The target is a four helix bundle protein from Cyclobacteriaceae: MEKHDSFEDLVCWQKAYELKTDIKRIVLDKLPKPERFELYSQIQSASRSATANIAEGWGRFHYLDSRKFYYNSRGSLAEIIDHLIEARDCGYISLEEFDCLKSQTLSAIRVLNGYIKYVKKKADSGEKGY

The starting binder is a nanobody, numbered sequentially rather than by an antibody scheme: DVQLQASGGGSVQAGGSLRLSCVASQNIEDFISMGWYRQVPGSQRERVALIDDDGTEIAGSVEGRFTISRDNAKNSIYLQMNNLKPEDSAVYYCRATYVITYWGQGTQVTVSS

In silico complex, binder last:
């Protein structure tokens, strides 16, 4: 039986985590040396922020306190798409790699939106936290 | 919380058909996806079929024989299993992906030669 006594059980966190892992393997490991403190740093930061904000929101106990972190995570996921556009435009990743990762990122955003909706429903029903 | 009730299992001769049903306790349109998994004693559960808003996925081992569908009005998904083989014998589990992953209680499918 699945447990939800950790943010690791949240599907939205799992999707963001998988994306972060795939971005490291597909994009970060391929970036040329001049990008180390530019695009590399930007994508890595956004990827880590996406997972960290979900974990922090989950840790806040109160549904209303947690939502701003989930919105921050969604913002970081959107930022990843912008950086992937740059990686494609510079030729660092193929069009196929770009299309796949963009689709995965949009899927992660959709999953996170579902969780945000769930949190809103719980707050609206009078529940303070989980 | 989310509850999933699977049914429709049973015994059937090889070549036969069965239709599994899974009823959810809430609106399945809220779910990211739903699907069917099966398990033989001593093995891990394996995915058989998945359905979401973007379409369906069927495992290669049952492609062309099994079909997954859903009925939002009944909060249900179905697994149509045709041309059943002895190796399809297993406990079949309904799975829903939402906030977390939820599992139904299994339904036994037994295919005799």
């Amino acid at each position: 039986m699945e447990k939800h006594d950790s943010f690791e059980d949240l599907v939205c966190w799992q999707k963001a985590y998988e994306l972060k892992t795939d971005i490291k393997r597909i994009v970060l490991d391929k970036l040329p040396k001049p990008e180390r403190f530019e695009l590399y740093s930007q994508i890595q930061s956004a990827s880590r922020s996406a997972t960290a904000n979900i974990a922090e929101g989950w840790g806040r106990f109160h549904y209303l306190d947690s939502r701003k972190f989930y919105y921050n995570s969604r913002g970081s996921l959107a930022e990843i798409i912008d950086h992937l556009i740059e990686a494609r435009d510079c030729g660092y990743i193929s069009l196929e790699e770009f299309d796949c990762l963009k689709s995965q990122t949009l899927s992660a955003i959709r999953v996170l939106n579902g969780y945000i909706k769930y949190v809103k429903k719980k707050a609206d029903s009078g529940e303070k936290g989980y | 919380d989310v509850q999933l009730q699977a049914s429709g299992g049973g015994s059937v001769q090889a070549g036969g058909s069965l239709r599994l049903s899974c009823v959810a306790s809430q609106n399945i349109e809220d779910f990211i996806s739903m699907g069917w998994y099966r398990q033989v004693p001593g093995s891990q559960r394996e995915r058989v079929a998945l359905i979401d808003d973007d379409g369906t996925e069927i495992a290669g081992s049952v492609e062309g024989r099994f079909t997954i569908s859903r009925d939002n009005a009944k909060n249900s998904i179905y697994l149509q299993m045709n041309n059943l083989k002895p190796e399809d014998s297993a406990v079949y589990y309904c799975r829903a992906t939402y906030v977390i992953t939820y599992w139904g209680q299994g339904t036994q499918v037994t295919v005799s030669s």

All structures and changes in binding described here are predicted, not measured.

Against the target, the Thr97Val/Val99Arg/Ile100Leu variant is predicted to perform far worse than the starting design, which remains the reference. In the reference's CDR3, Thr97 rests on target Val11, and Ile100 on target Asp9 and Leu10. Val99 forms a backbone-to-backbone hydrogen bond with Val11 and lies against target Tyr115 and Tyr118. The variant has no reliable pose. A charged arginine may suit that aromatic surface poorly, but the three edits cannot be separated.

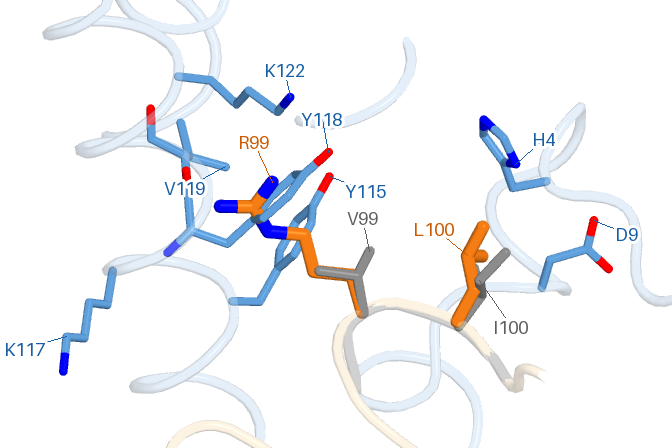
Val99Arg and Ile100Leu overlaid on the earlier pose near target Asp9, Tyr115 and Tyr118, with old side chains gray, new ones orange and target residues blue. Each close-up shows one of several predicted models, with close polar atoms joined by dashes; the text follows the consensus of the predictions, so the two can differ.

Prediction places Ile32Lys/Thr101Asp below the reference. Ile32, in CDR1, sits against target Val11 and Val111, while Thr101, in CDR3, only grazes target Glu2 and Val11. No dependable pose emerges for the variant. Both edits bring charge close to nonpolar side chains, where losing contact with water may be costly.

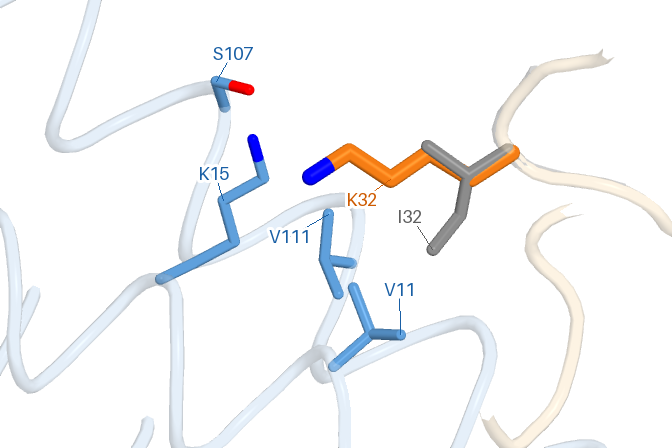
Ile32Lys overlaid on the earlier pose, with target Val11, Lys15 and Val111.

Val99Ile leaves the modelled strength of the complex about the same and is not retained. Isoleucine keeps the backbone hydrogen bond to target Val11 and the packing against Tyr115 and Tyr118. Both residues are nonpolar and branched at the beta carbon, and the site appears to accept the extra methylene without rewarding it.

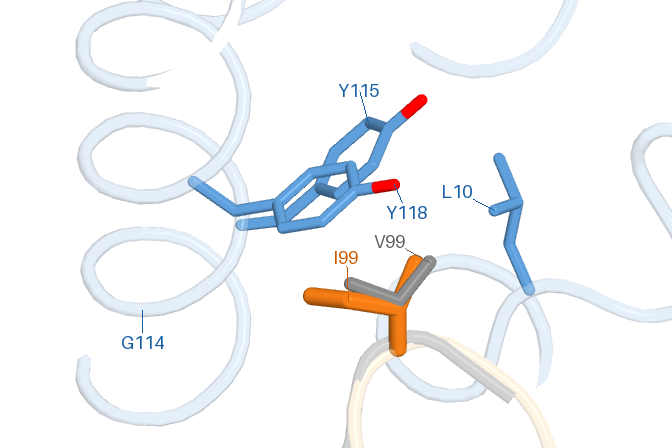
Val99Ile with target Leu10, Tyr115 and Tyr118.

The predicted effect of Asp54Arg/Thr97Glu on engagement of the target is a large improvement, and this variant becomes the reference. Glu97 still packs against target Val11, as threonine did, and also reaches Lys15 to form a salt bridge. In CDR2, Asp54 had no stable contact, and Arg54 lies near the like charge of target Arg110. The salt bridge is therefore the likelier source of the gain, although neither edit is tested alone.

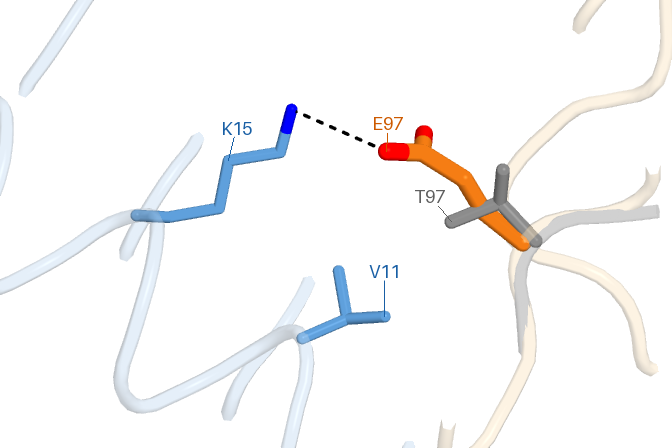
Thr97Glu with target Val11 and Lys15.

The Arg54His/Val99Tyr/Ile100Leu variant is expected to bind far less well than the reference. His54 makes no lasting contact, which removes the like-charge pairing with target Arg110. Tyr99 keeps valine's contacts, and Leu100 touches target His4, Asp9 and Leu10, where isoleucine now packs only on Asp9. Elsewhere, binder Ile32 loses target Val11 and binder Tyr98 loses target Tyr118. The reshaped CDR3 may seat the binder less well, despite leucine's wider reach.

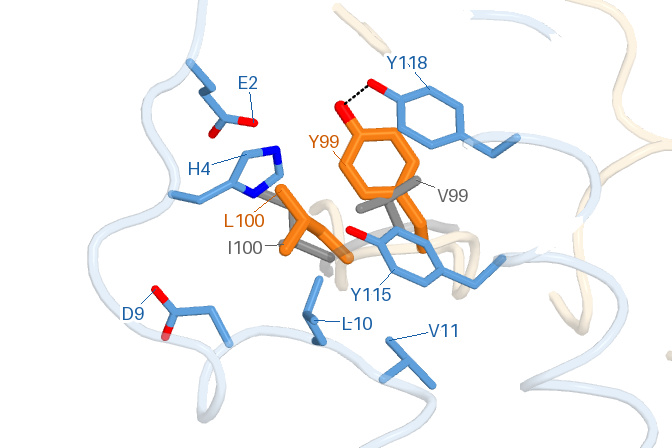
Val99Tyr and Ile100Leu with target His4, Asp9, Leu10, Tyr115 and Tyr118.

Tyr98Leu/Ile100Leu is computed to rank far below the reference. The CDR3 residue Tyr98 lay against target Tyr118, whereas Leu98 merely brushes Val11. Leu100 spreads across target Met1, His4, Asp9 and Leu10, and binder Ile32 again leaves Val11. Either the lost aromatic ring or the shifted branch point at position 100 could be responsible.

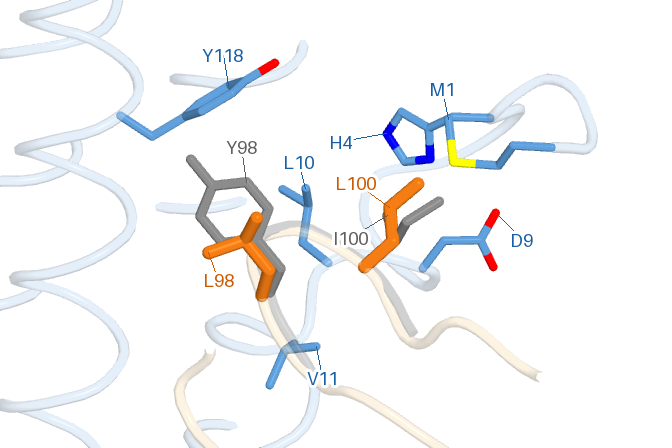
Tyr98Leu and Ile100Leu with target His4, Asp9, Leu10, Val11 and Tyr118.

Ile32Val is predicted to stabilize the complex and is carried into the reference. The shorter side chain keeps target Val111 but gives up Val11, and binder Tyr98 parts from target Tyr118. These contacts do not explain the gain, though a smaller nonpolar residue may fit more easily. The result also suggests that the same two lost contacts cannot by themselves account for the preceding setbacks.

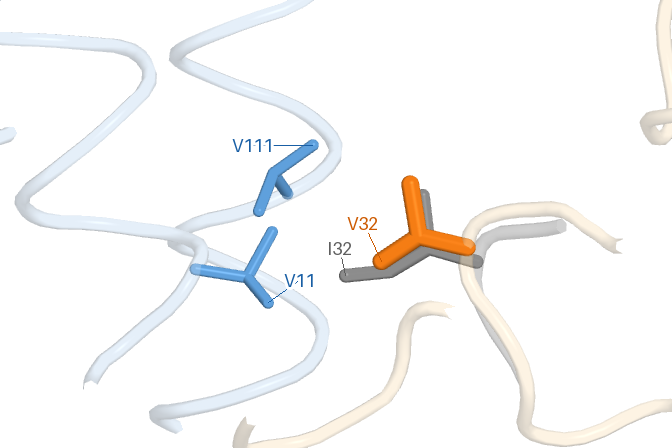
Ile32Val with target Val11 and Val111.

For Arg54Phe/Ile100Leu/Thr101Asn, the modelled result is a large loss of engagement. Phe54 packs against target Arg110 in place of a like charge, Leu100 adds target Leu10 to isoleucine's current partners His4 and Asp9, and binder Tyr98 regains target Tyr118. Asn101, like threonine, only skims the surface near target Val11 and Gln14. The contacts offer no clear cause. Leu100 recurs in every large loss so far, but always alongside other edits.

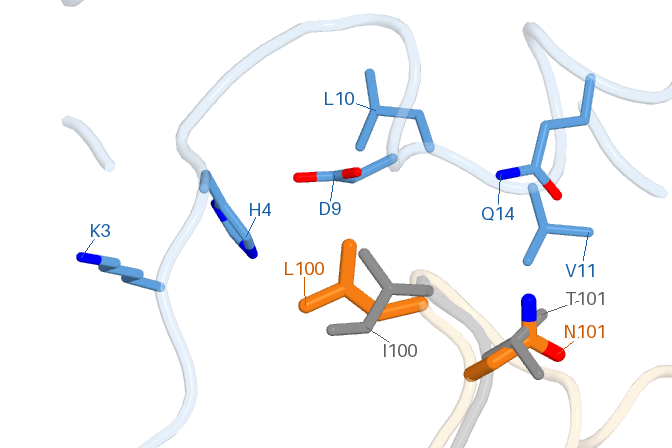
Ile100Leu and Thr101Asn with target His4, Asp9, Leu10, Val11 and Gln14.

Against the target, Met34Glu/Asp53Tyr/Val99Ile is predicted to outperform the reference, and all three edits are kept. In CDR2, Asp53 had no steady partner, but Tyr53 lies along a target helix at Ser103, Gln104 and Ser107. Binder Arg54 is also no longer close to target Arg110. Position 34, in CDR1, makes no consistent contact before or after, and Ile99 repeats valine's interactions. Since Val99Ile was neutral earlier, the broad tyrosine ring is the most plausible contributor.

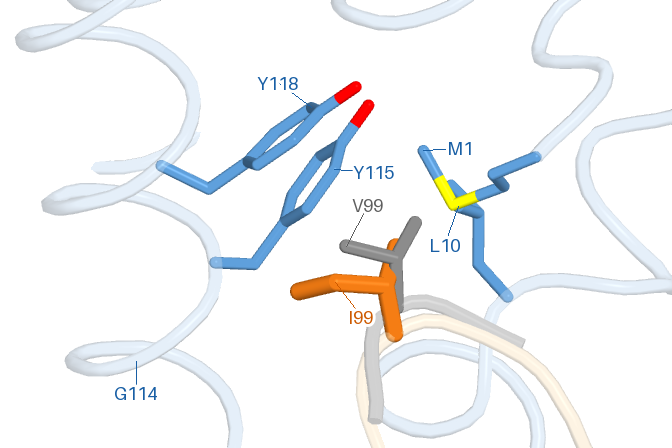
Val99Ile with target Leu10, Gly114, Tyr115 and Tyr118.

Prediction ranks Ile100Ala below the reference. Isoleucine packs against target Asp9, while alanine makes only glancing contact with Asp9 and Val11. As the sole edit, it suggests that a methyl group is too small to cover this part of the target.

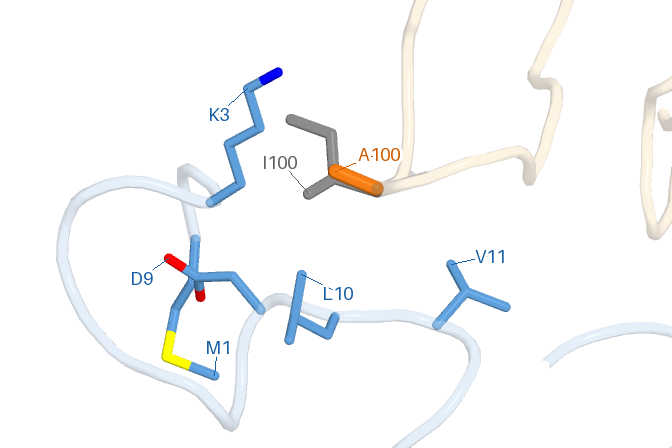
Ile100Ala with target Asp9, Leu10 and Val11.

Tyr53Asp/Ile100Ala is expected to destabilize the complex greatly. Ala100 again hardly reaches the target. Asp53 trades the ring's packing for a hydrogen bond to target Ser107 and a salt bridge with Arg110. The loss exceeds that of Ile100Ala alone, so these polar links apparently do not replace the tyrosine, perhaps because water competes for them.

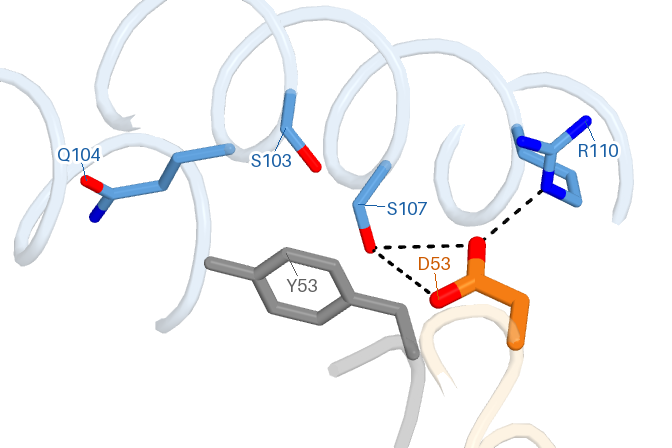
Tyr53Asp with target Ser103, Gln104, Ser107 and Arg110.

The computed outcome of Tyr53Ser/Ile100Arg is a loss of engagement. Serine gives up the packing along target Ser103, Gln104 and Ser107 and just grazes Arg110. Arg100 packs on target Asp9 as isoleucine did, but forms no salt bridge despite the opposite charges. The missing ring is the more evident deficit, though arginine may share the cost.

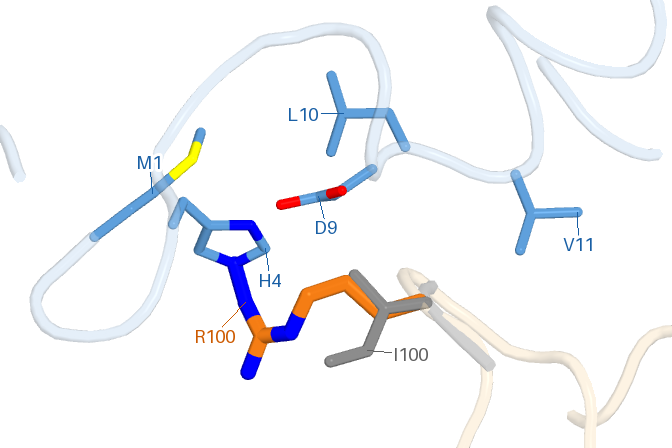
Ile100Arg with target His4, Asp9 and Leu10.

The Tyr53Asn/Glu97Asn variant is predicted to perform far worse than the reference. Asn53 leaves the tyrosine's patch and scarcely meets target Arg110. Asn97 still rests on target Val11, but this short, neutral side chain loses the salt bridge with Lys15. Binder Ile100 picks up target Leu10, which seems small compensation for the two lost interactions.

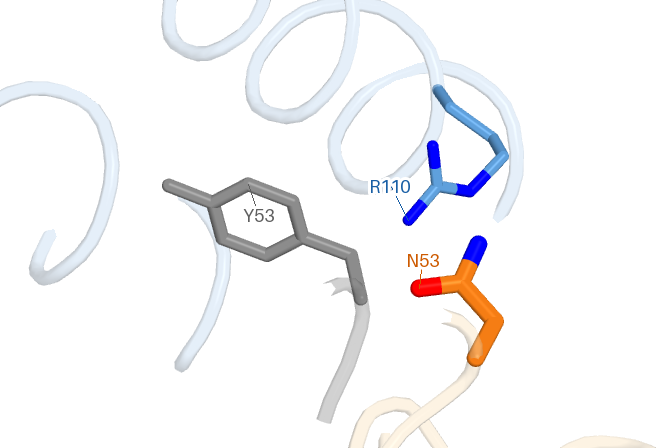
Tyr53Asn near target Arg110, with the earlier binder overlaid on the new pose.

Modelling puts Glu29Asp/Tyr53Glu/Ile100Ala far below the reference. Neither acid at CDR1 position 29 holds a target contact. Glu53 packs against and hydrogen bonds to target Ser107 and pairs with Arg110, but does not cover Ser103 or Gln104. Ala100 makes only faint contact, and binder Val32 loses target Val11, which it reaches in the current reference. Like aspartate, glutamate appears a poor substitute for the ring.

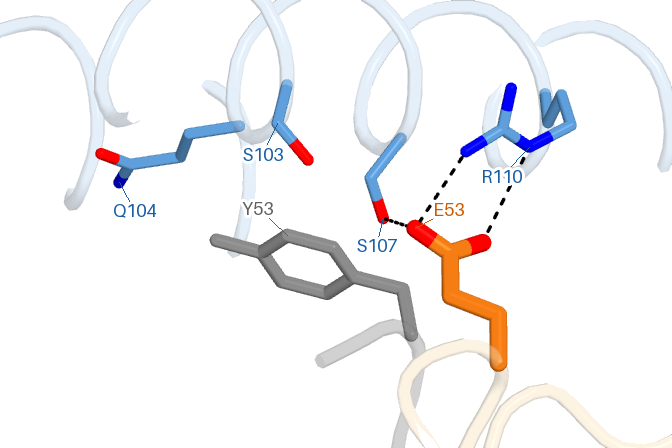
Tyr53Glu with target Ser103, Gln104, Ser107 and Arg110.

Tyr53Asn/Ile99Leu is predicted to weaken the complex greatly. Here Asn53 packs against target Arg110 and hydrogen bonds to it, abandoning the tyrosine's partners. Leu99 preserves the backbone bond to target Val11 and the contacts with Tyr115 and Tyr118, while binder Ile100 gains target Leu10. The loss fits a need for the ring at position 53, although leucine's different shape may also matter.

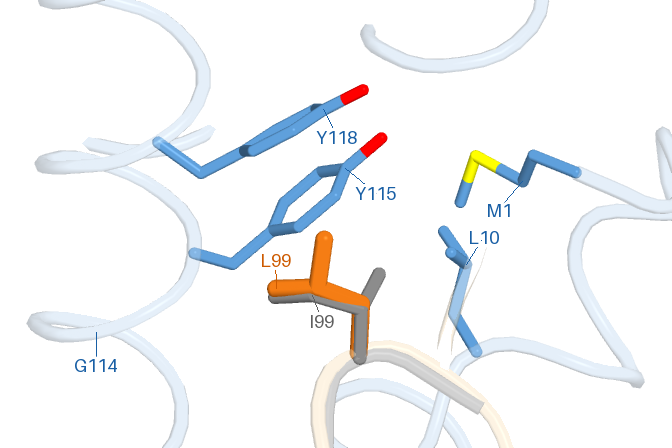
Ile99Leu with target Leu10, Tyr115 and Tyr118.

The expected effect of Val32Phe/Glu97Leu/Ile99Arg on engagement is a large loss, and the variant cannot be placed on the target with confidence. Phenylalanine may crowd the spot where Val32 meets target Val11 and Val111. Leucine cannot make Glu97's salt bridge with target Lys15, and arginine again puts a charge at the position facing target Tyr115 and Tyr118. Any of these could contribute.

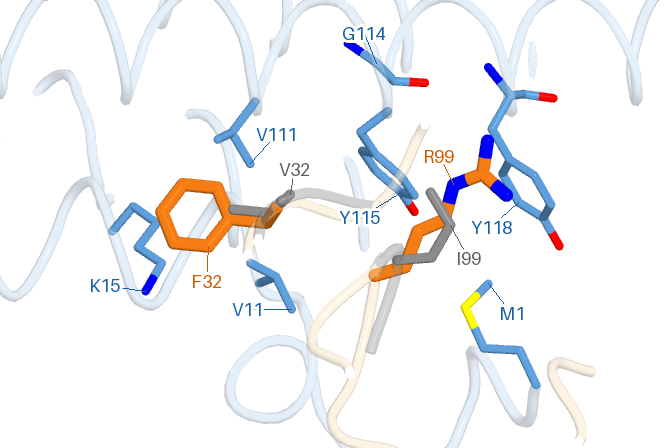
Val32Phe and Ile99Arg overlaid on the earlier pose, with target Val11, Val111, Tyr115 and Tyr118.

Against the target, Ile99Phe/Ile100Pro/Tyr102Ser is computed to perform far worse than the reference, again without a trustworthy pose. Tyr102, in CDR3, had no stable target contact. Phenylalanine adds bulk where Ile99 meets target Tyr115 and Tyr118. Proline replaces the isoleucine on target Asp9 and restricts the backbone, which might disturb the neighboring hydrogen bond from binder position 99 to target Val11.

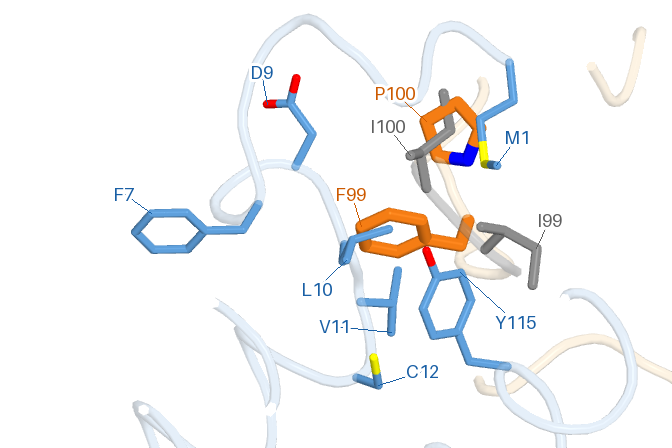
Ile99Phe and Ile100Pro overlaid on the earlier pose, with target Asp9, Leu10, Val11 and Tyr115.

Tyr53Asp/Glu97Thr/Ile100Met is predicted to rank far below the reference. Asp53 exchanges the ring's packing for a salt bridge with target Arg110. Thr97 loses the bridge to target Lys15 and only brushes Val11, which binder Val32 also leaves. Met100 keeps the contact with target Asp9, so the reversions at positions 53 and 97 are the likelier causes.

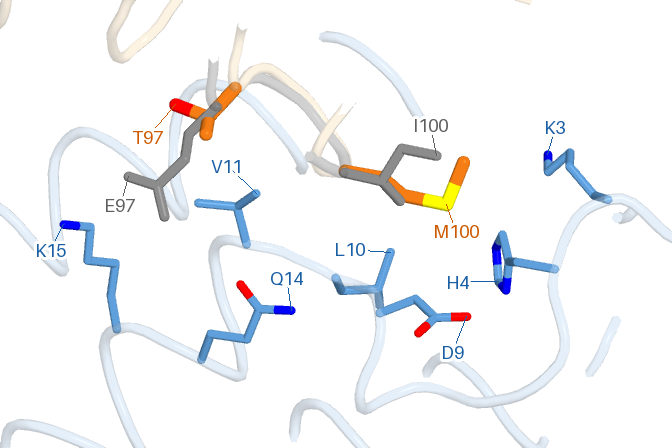
Glu97Thr and Ile100Met with target Asp9, Val11, Gln14 and Lys15.

The best design overall carries Ile32Val, Met34Glu, Asp53Tyr, Asp54Arg, Thr97Glu and Val99Ile. It has a confidently modelled interface and is predicted to bind far better than the starting nanobody.

Its sequence is: DVQLQASGGGSVQAGGSLRLSCVASQNIEDFVSEGWYRQVPGSQRERVALIDYRGTEIAGSVEGRFTISRDNAKNSIYLQMNNLKPEDSAVYYCRAEYIITYWGQGTQVTVSS

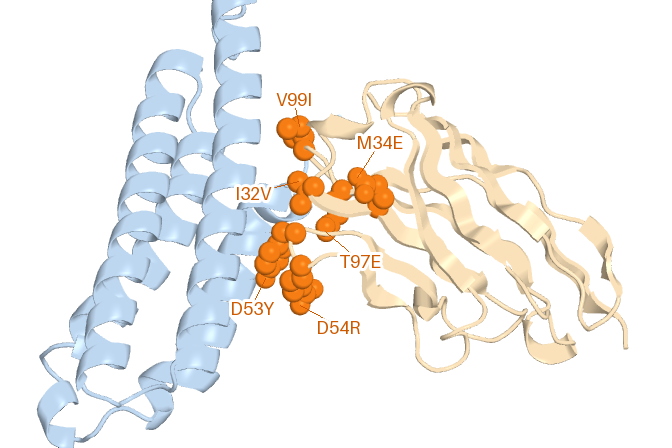
The final complex, with the target pale blue, the binder pale orange and side chains that differ from the start shown as orange spheres.

The predictions favor a binder that gathers compact nonpolar side chains around target Val11. At binder position 32, valine is preferred to isoleucine against Val11 and Val111. At position 99, valine or isoleucine lies against target Tyr115 and Tyr118 while its backbone bonds to Val11. At position 100, isoleucine covers target Asp9 and does better than alanine. Two further interactions appear to strengthen this core: Glu97 pairs with target Lys15, and Tyr53 covers target Ser103, Gln104 and Ser107. Glu34 and Arg54 accompany the gains but have no demonstrated role.

The predictions disfavor small or acidic replacements for Tyr53, even those that bond to target Arg110, and they disfavor removing the charge at position 97. Charged or aromatic residues at positions 32 and 99, and leucine or proline at position 100, also appear best avoided, although each is seen only in combination with other edits.